# Side-chain swaps in a minibinder for a phosphoribosyltransferase

Target phosphoribosyltransferase: MNWKIECDALFDPEWFTISQMIMEVSQPFREAHGVPRGGVKLGNLLKQYGTKKEEDPICIIDDVLTTGGSMIEYAETEFENENVIGWVVFARTQLPQWVDALFRMPYIDEEGRIVKMIGINS

Starting binder: YRRALRAVDRIERRFGNPELADVARDVIRELARRNRRVAGGTPEVFDRIAGVILNYFDDLGEALAQ

Backbone model:
Amino acid sequence: MNWKIECDALFDPEWFTISQMIMEVSQPFREAHGVPRGGVKLGNLLKQYGTKKEEDPICIIDDVLTTGGSMIEYAETEFENENVIGWVVFARTQLPQWVDALFRMPYIDEEGRIVKMIGINS
Amino acid sequence: YRRALRAVDRIERRFGNPELADVARDVIRELARRNRRVAGGTPEVFDRIAGVILNYFDDLGEALAQ
């Protein structure tokens, strides 16, 4: 059973603040694009910070990473052959190497044990 | 901030899982740290984001207690 992180309880002030938290630590990105539907609001907020430089990667954004499948599919479908990075607010599983998270949440594995996510870069 | 930590204490007491509570406190401390550094990081914003985090930990704690 997967426990839901209810990001629909957050409104414009929270999303703005979250966007600033990301910009505090993110590498430059050319354009920001949110994964439908959960990533769209944050993606729209981050668009103003795109450098529009060809050497910078595309930033793909979602609100919660559960498996990462949606972000991978979006990158492959919309930005094939582009250099990409990713941002999520909450990660509930191991992050893809190209995705970072603001908050790494624990989850329960197949054996019913708490798995603490550690921010592994690569 | 103190309100969120009291909520973690309630979760710990309710489910008897100090490991989960320690992780929850770490996430709440990280939220507080990031919220203080950024424009728009008001106490109201903190409370709402903390609420989302604490709901997740409460649900996780309930599941582990079964």

Every structure and outcome here comes from computation, with no affinity measured.

## p.Val23Trp + p.Ala63Gly

Each variant is compared with the template, the best design so far, initially the starting binder. Binder Val23, in helix 2, rests on target Pro106 and Lys116, and Ala63, in helix 3, on target Trp3. How does this pair look for binding?

Prediction: Unremarkable, with binding about unchanged, so the template stays. Trp23 adds target Met105 and a hydrogen bond to the target's Arg104 backbone, while Gly63 only grazes the target. Position 23 appears to have room for a large ring.

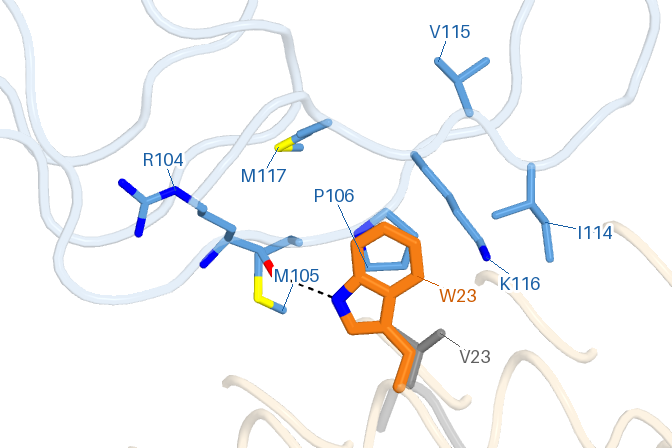
The p.Val23Trp swap, old side chain gray and new orange, with target residues including Arg104, Met105, Pro106 and Lys116 in blue. Throughout, dashed lines are the polar contacts of just the one model drawn; the discussion ignores those that don't recur across predictions.

## p.Val8Ile

Binder Val8, in helix 1, has no lasting contact with the target. Does isoleucine weaken or strengthen binding?

Prediction: Neither; it holds steady, and the template stays. Ile8 is also clear of the interface, so its extra carbon probably has nothing to offer the target.

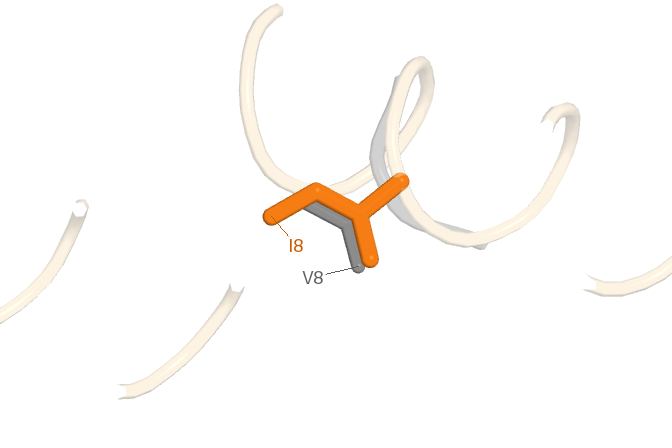
The p.Val8Ile swap, with no target residue close enough to draw.

## p.Val38Tyr

Binder Val38, in the loop after helix 2, lies against target Gln20, Met21 and Glu24. Does tyrosine undermine what the template already does well?

Prediction: Yes, it undermines binding and is dropped. Tyr38 hydrogen-bonds to target Glu24 and the Gln20 backbone, but binder Arg34 loses target Leu102 and Phe103, and binder Asn35 loses target Met21. The bulky ring may push its neighbours away.

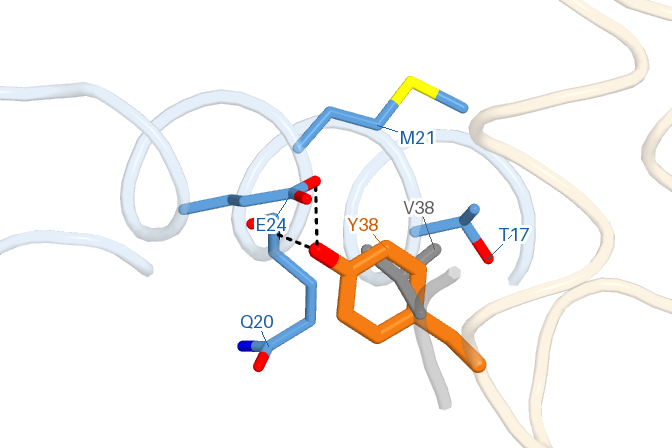
The p.Val38Tyr swap beside target Thr17, Gln20, Met21 and Glu24.

## p.Glu30Leu

Binder Glu30, in helix 2, leans on target Phe103. How does leucine look for binding?

Prediction: Promising: binding improves, and this variant becomes the template. Leu30 touches target Phe103 and Ile120, while binder Arg34 trades its Phe103 contact for a hydrogen bond to the target's Leu102 backbone. An aromatic surface probably suits leucine better than a carboxylate, which is costly to shield from water.

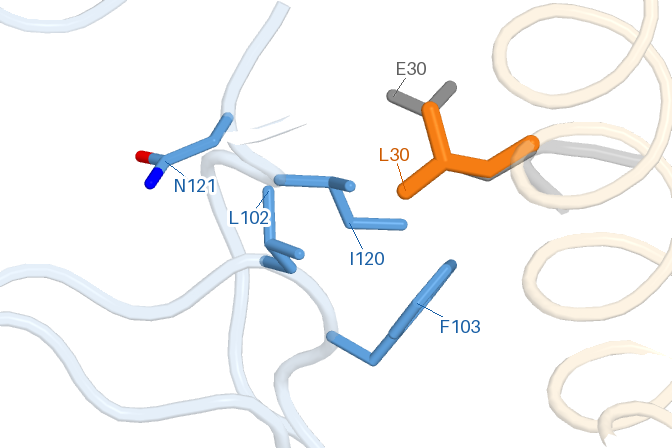
The p.Glu30Leu swap beside target Leu102, Phe103 and Ile120.

## p.Val45His + p.Tyr56Ile

In binder helix 3, Val45 meets target Pro13, Glu14 and Thr17. Tyr56 spans target Trp3, Ile5, Arg92, Met105 and Pro106, hydrogen-bonding to the Pro106 backbone. Do these swaps weaken or strengthen binding?

Prediction: They weaken it, and both are dropped. His45 hydrogen-bonds to Thr17 but leaves Glu14. Ile56 keeps only Trp3 and Met105, and has no hydroxyl for the backbone bond. Losing tyrosine's reach is a plausible cause, though either swap could be responsible.

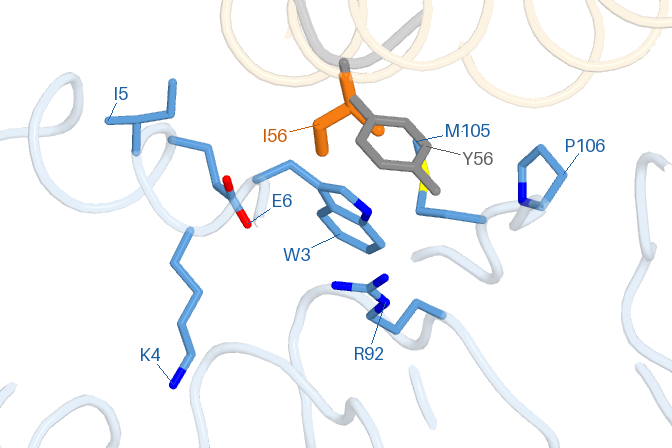
The p.Tyr56Ile swap among target Trp3, Ile5, Arg92, Met105 and Pro106.

## p.Ala63Gly

Binder Ala63 sets its methyl group against target Trp3. Does glycine, now on its own, undermine the template's binding?

Prediction: No, it keeps pace, and the template stays. Gly63 only brushes Trp3, suggesting that the methyl contributes little. Binder Leu30 also loses target Ile120, a contact that seems dispensable.

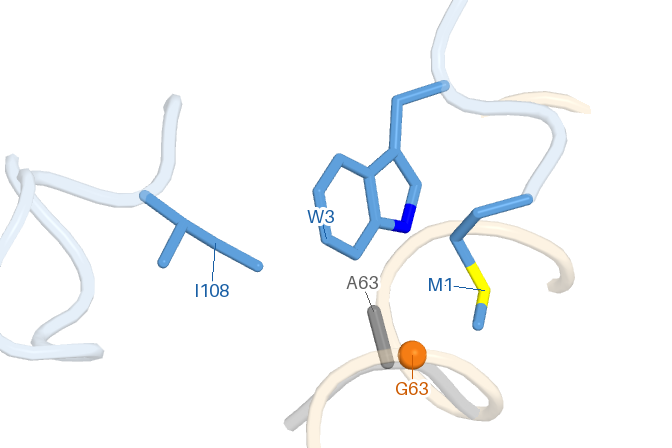
The p.Ala63Gly swap near target Met1, Trp3 and Ile108.

## p.Leu64Val

Binder Leu64, late in helix 3, sits on target Ile108 and Ile114. How does valine look for binding?

Prediction: Unremarkable, with binding much the same and the template retained. Val64 still reaches both isoleucines, so leucine's full length is apparently unnecessary.

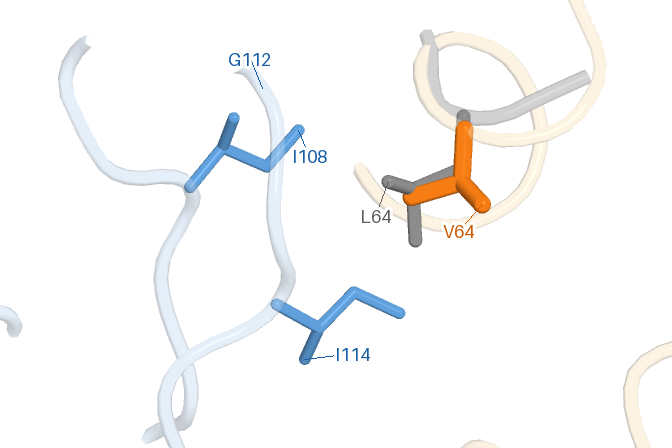
The p.Leu64Val swap beside target Ile108, Gly112 and Ile114.

## p.Glu19His

Binder Glu19, in helix 2, only skims target Lys116. Does histidine weaken or strengthen binding?

Prediction: Neither; it is steady, and the template stays. His19 is just as loosely in touch with Lys116. The glutamate forms no salt bridge here, which may be why its charge is not missed.

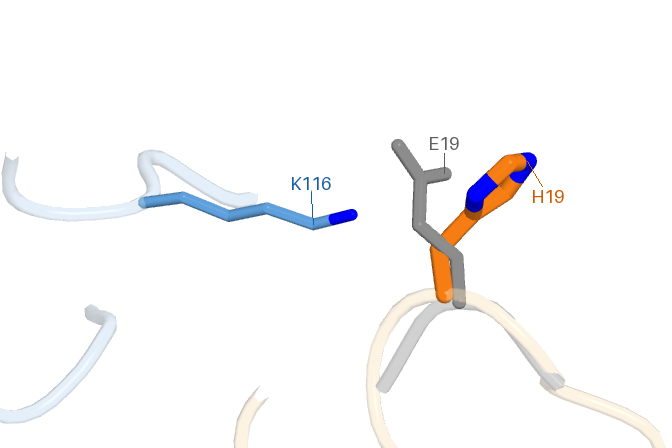
The p.Glu19His swap near target Lys116.

## p.Val38His + p.Val52His

In this template, binder Val38 touches target Gln20 and Met21, while Val52, in helix 3, touches target Leu10 and Phe90. Do the histidines undermine what the template does well?

Prediction: Yes, binding suffers, and both are dropped. His38 hydrogen-bonds to target Glu24 but leaves Met21. His52 leaves Phe90, contacting target Ile5, Glu6, Cys7 and Leu10 and bonding to the Glu6 backbone. The new hydrogen bonds may not repay the lost nonpolar packing, though neither swap can be singled out.

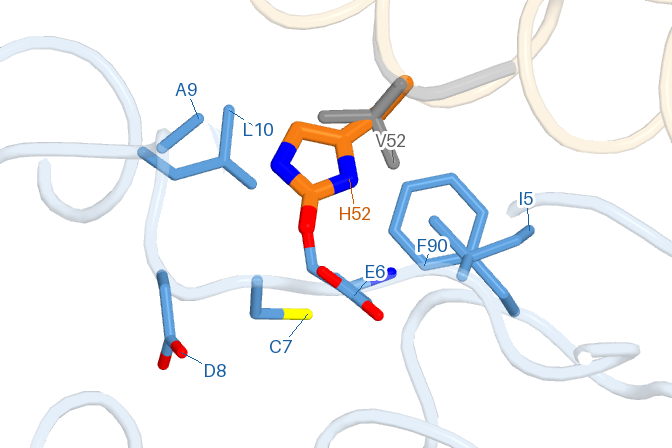
The p.Val52His swap near target Ile5, Glu6, Cys7, Leu10 and Phe90.

## p.Val45Leu

Binder Val45 fits against Pro13, Glu14 and Thr17 on a target helix. How does leucine look for binding?

Prediction: Poor; binding deteriorates, and the swap is dropped. Leu45 loses Thr17, and the salt bridge between binder Arg37 and target Glu24 disappears. Together with the earlier histidine variant, this suggests a site sized for compact valine.

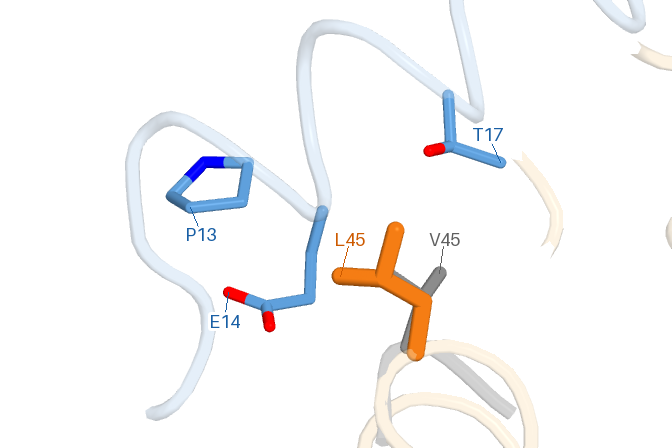
The p.Val45Leu swap beside target Pro13, Glu14 and Thr17.

## p.Val23Ile + p.Asp58Tyr

Binder Val23 contacts target Pro106 and Lys116, whereas Asp58, in helix 3, has no regular target partner. Do these swaps weaken or strengthen binding?

Prediction: They strengthen it, and both enter the template. Ile23 keeps the same partners, and Tyr58 stays off the interface. Binder Asp26 gains a salt bridge with target Lys116, and the binder's Gly40 backbone a hydrogen bond to target Gln20. The binder may sit more snugly, but the credit cannot be divided between the swaps.

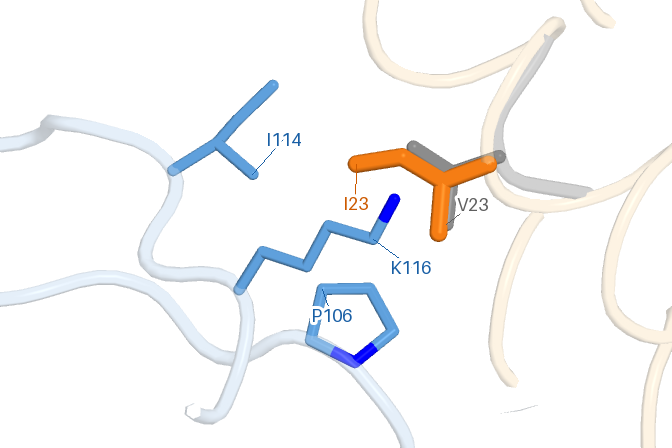
The p.Val23Ile swap beside target Pro106, Ile114 and Lys116.

## p.Leu60Asn

Binder Leu60, in helix 3, nestles among target Trp3, Pro106 and Ile108. Does asparagine undermine the template's binding?

Prediction: Yes, it does, and leucine stays. Asn60 keeps Trp3 and hydrogen-bonds to the target's Asn2 backbone, but gives up Pro106 and Ile108. The bridge from binder Asp26 to target Lys116 also breaks. A short polar amide probably covers this hydrophobic patch poorly.

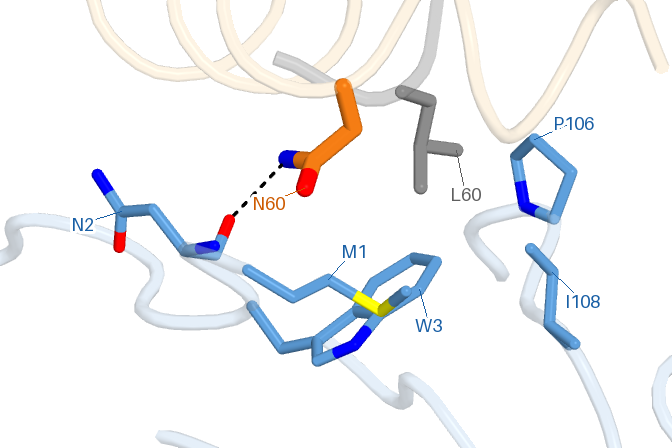
The p.Leu60Asn swap near target Asn2, Trp3, Pro106 and Ile108.

## p.Ala39Met

Binder Ala39, in the loop after helix 2, hardly reaches target Gln20. How does methionine look for binding?

Prediction: Unremarkable, with binding about level and the template unchanged. Met39 extends to target Phe16, while binder Gly40 loses its bond to Gln20. The changes may offset each other, or both may matter little.

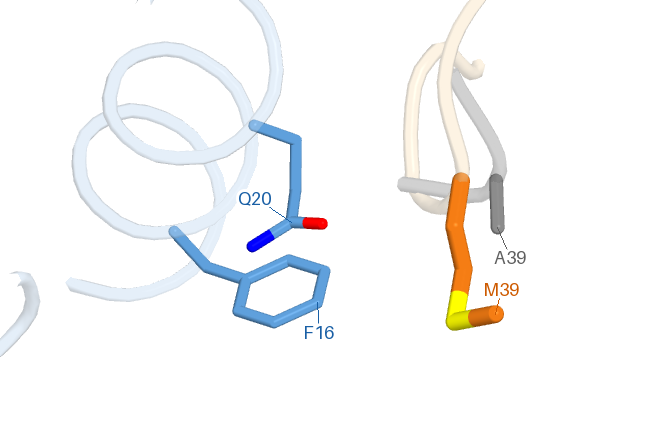
The p.Ala39Met swap beside target Phe16 and Gln20.

## p.Glu19Arg

In the current template, binder Glu19 lies against target Ile114. Does arginine weaken or strengthen binding?

Prediction: It weakens binding and is dropped. Arg19 hydrogen-bonds to the Ile114 backbone, but brings a positive charge near target Lys116. Repulsion is a possible explanation, consistent with the tolerance for histidine, which is mostly uncharged.

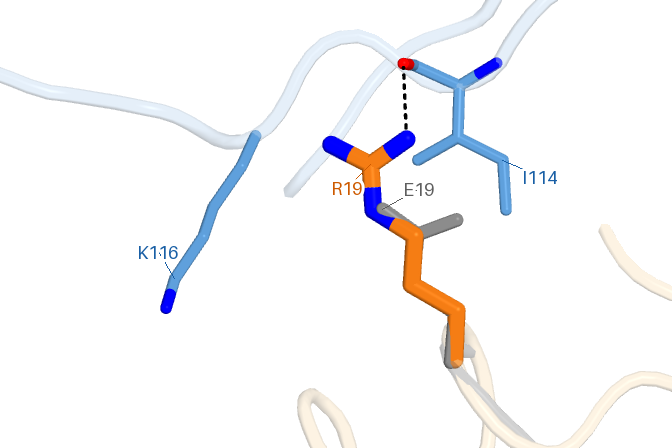
The p.Glu19Arg swap near target Ile114 and Lys116.

## p.Tyr1Met

Binder Tyr1, in the loop at the start of the chain, makes no persistent target contact. Does methionine undermine what the template does well?

Prediction: No, it builds on it by a large margin and becomes the template. Binder Met1 also stays off the target. Elsewhere, binder Ala39 gains target Phe16 and binder Gly40 loses its bond to target Gln20. These small shifts do not explain so large a gain.

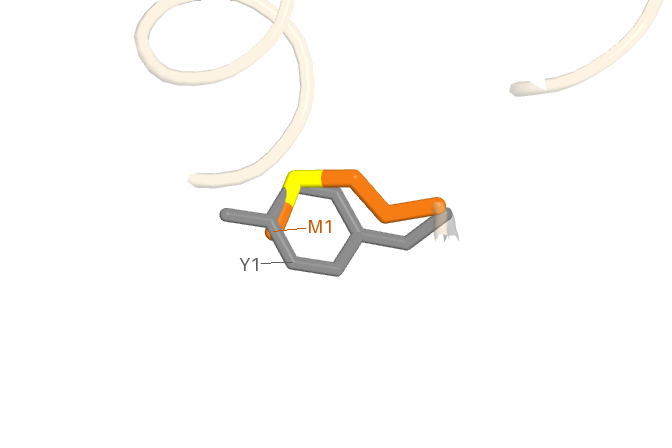
The p.Tyr1Met swap, with no target residue near enough to show.

## p.Ile53Leu

Binder Ile53, in helix 3, presses on target Phe90 and Met105. How does leucine look for binding?

Prediction: Unremarkable, with little change in binding, so isoleucine stays. Leu53 keeps both partners, although binder Val52 loses Phe90. This nonpolar site seems to accept either branching pattern.

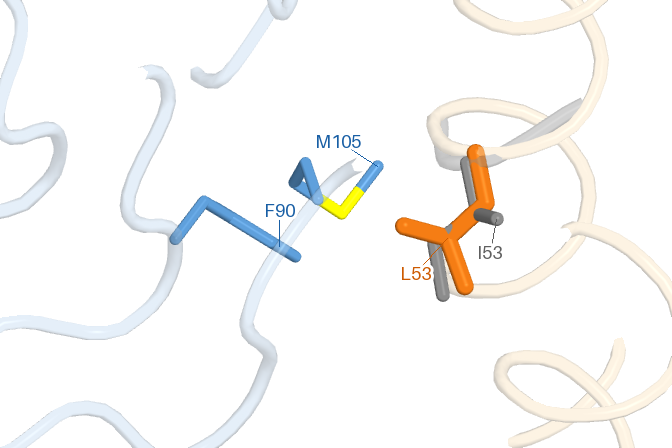
The p.Ile53Leu swap beside target Phe90 and Met105.

## p.Glu19Gln

Binder Glu19 still rests on target Ile114. Does glutamine weaken or strengthen binding?

Prediction: Neither; it holds steady, and the template stays. Gln19 preserves the contact with a similar shape and no charge. Taken with histidine and arginine, this suggests that position 19 can spare its negative charge but tolerates a positive one poorly.

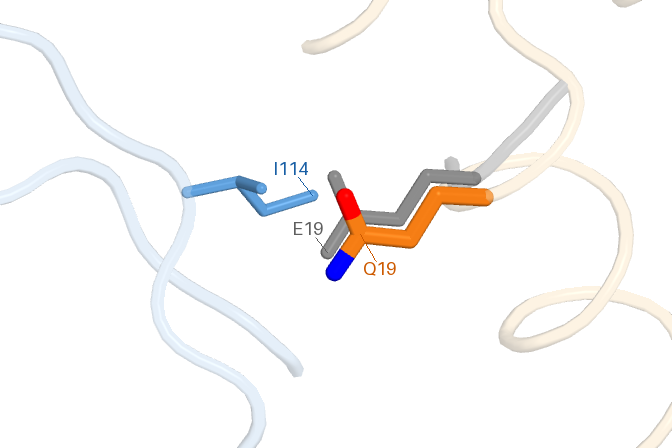
The p.Glu19Gln swap beside target Ile114.

## p.Arg34Lys + p.Leu64Gln

Binder Arg34, in helix 2, touches target Met21 and Leu102 and hydrogen-bonds to the Leu102 backbone. Binder Leu64 covers target Ile108 and Ile114. Does this pair undermine the template's binding?

Prediction: No, it keeps pace, and the template is retained. Lys34 keeps the packing, adds target Phe103 and bonds to the target's Ser122 backbone instead. Gln64 keeps both isoleucines and bonds to the target's Gly112 backbone. Each probably preserves enough packing while finding a partner for its polar tip.

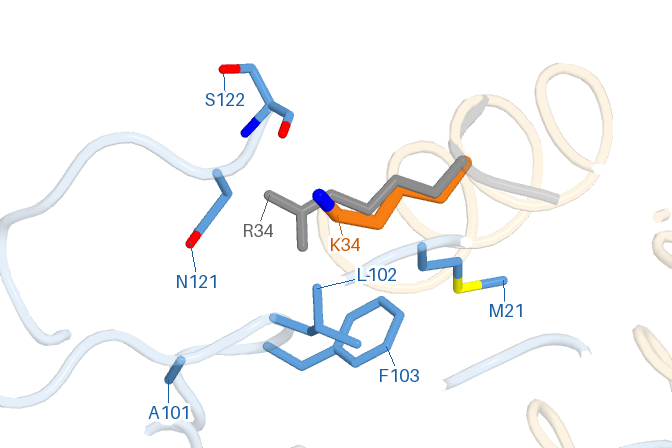
The p.Arg34Lys swap near target Met21, Leu102, Phe103 and Ser122.

## p.Leu5Glu + p.Ile23Leu

Binder Leu5, in helix 1, lies away from the interface, while Ile23 meets target Pro106 and Lys116. How does this pair look for binding?

Prediction: Unremarkable, with binding about unchanged, and neither swap is kept. Glu5 finds no steady partner. Leu23 adds target Ile114, but binder Glu19 and Leu20 lose it, so contact seems to be redistributed without net gain.

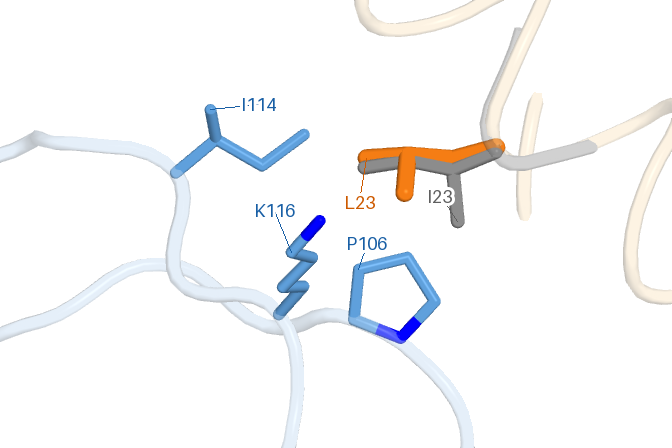
The p.Ile23Leu swap beside target Pro106, Ile114 and Lys116.

## p.Tyr1Met + p.Val23Ile + p.Glu30Leu + p.Asp58Tyr

These swaps make up the best design overall, which has a confidently modelled interface and is predicted to bind far better than the starting binder.

Final binder: MRRALRAVDRIERRFGNPELADIARDVIRLLARRNRRVAGGTPEVFDRIAGVILNYFYDLGEALAQ

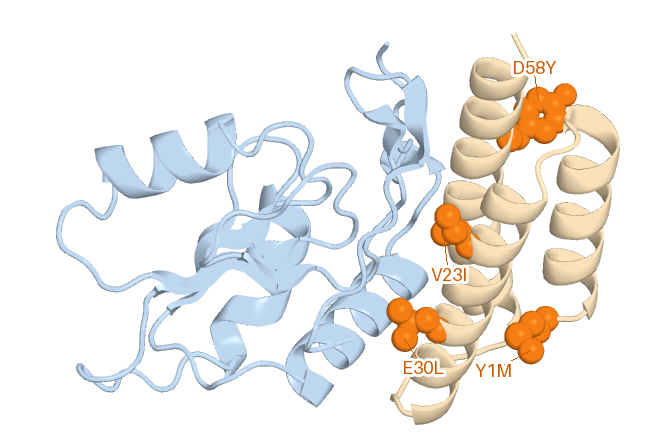
The final complex, target pale blue and binder pale orange, with side chains that differ from the start as orange spheres.

## What the target wants from a binder

The predictions favor nonpolar side chains from binder helices 2 and 3 over the target's hydrophobic surface. In helix 2, Leu30 and Leu31 cover target Phe103, and Leu20 meets target Ile114. Position 23, on target Pro106, accommodates several hydrophobic sizes. In helix 3, the favored arrangement has Val52 and Ile53 (or Leu53) on target Phe90, Phe57 on Met105 and Pro106, and Leu60 among Trp3, Pro106 and Ile108. Tyr56 supplies both broad packing and a backbone hydrogen bond. Swaps at 52 and 56 appear only in pairs, and positions 20, 31 and 57 are untested.

Against the target helix running through Pro13 to Glu24, the predictions favor compact valines at binder positions 38 and 45. Modelled salt bridges join binder Asp26, Arg37 and Arg48 to target Lys116, Glu24 and Glu14, respectively. Binder positions 34, 39, 63 and 64 appear more forgiving, and the large predicted gain at position 1 remains unexplained.

The predictions argue against larger side chains at binder positions 38 and 45, a carboxylate at 30, arginine at 19 and a short polar residue at 60. Above all, they discourage trading well-fitted nonpolar packing for a new hydrogen bond.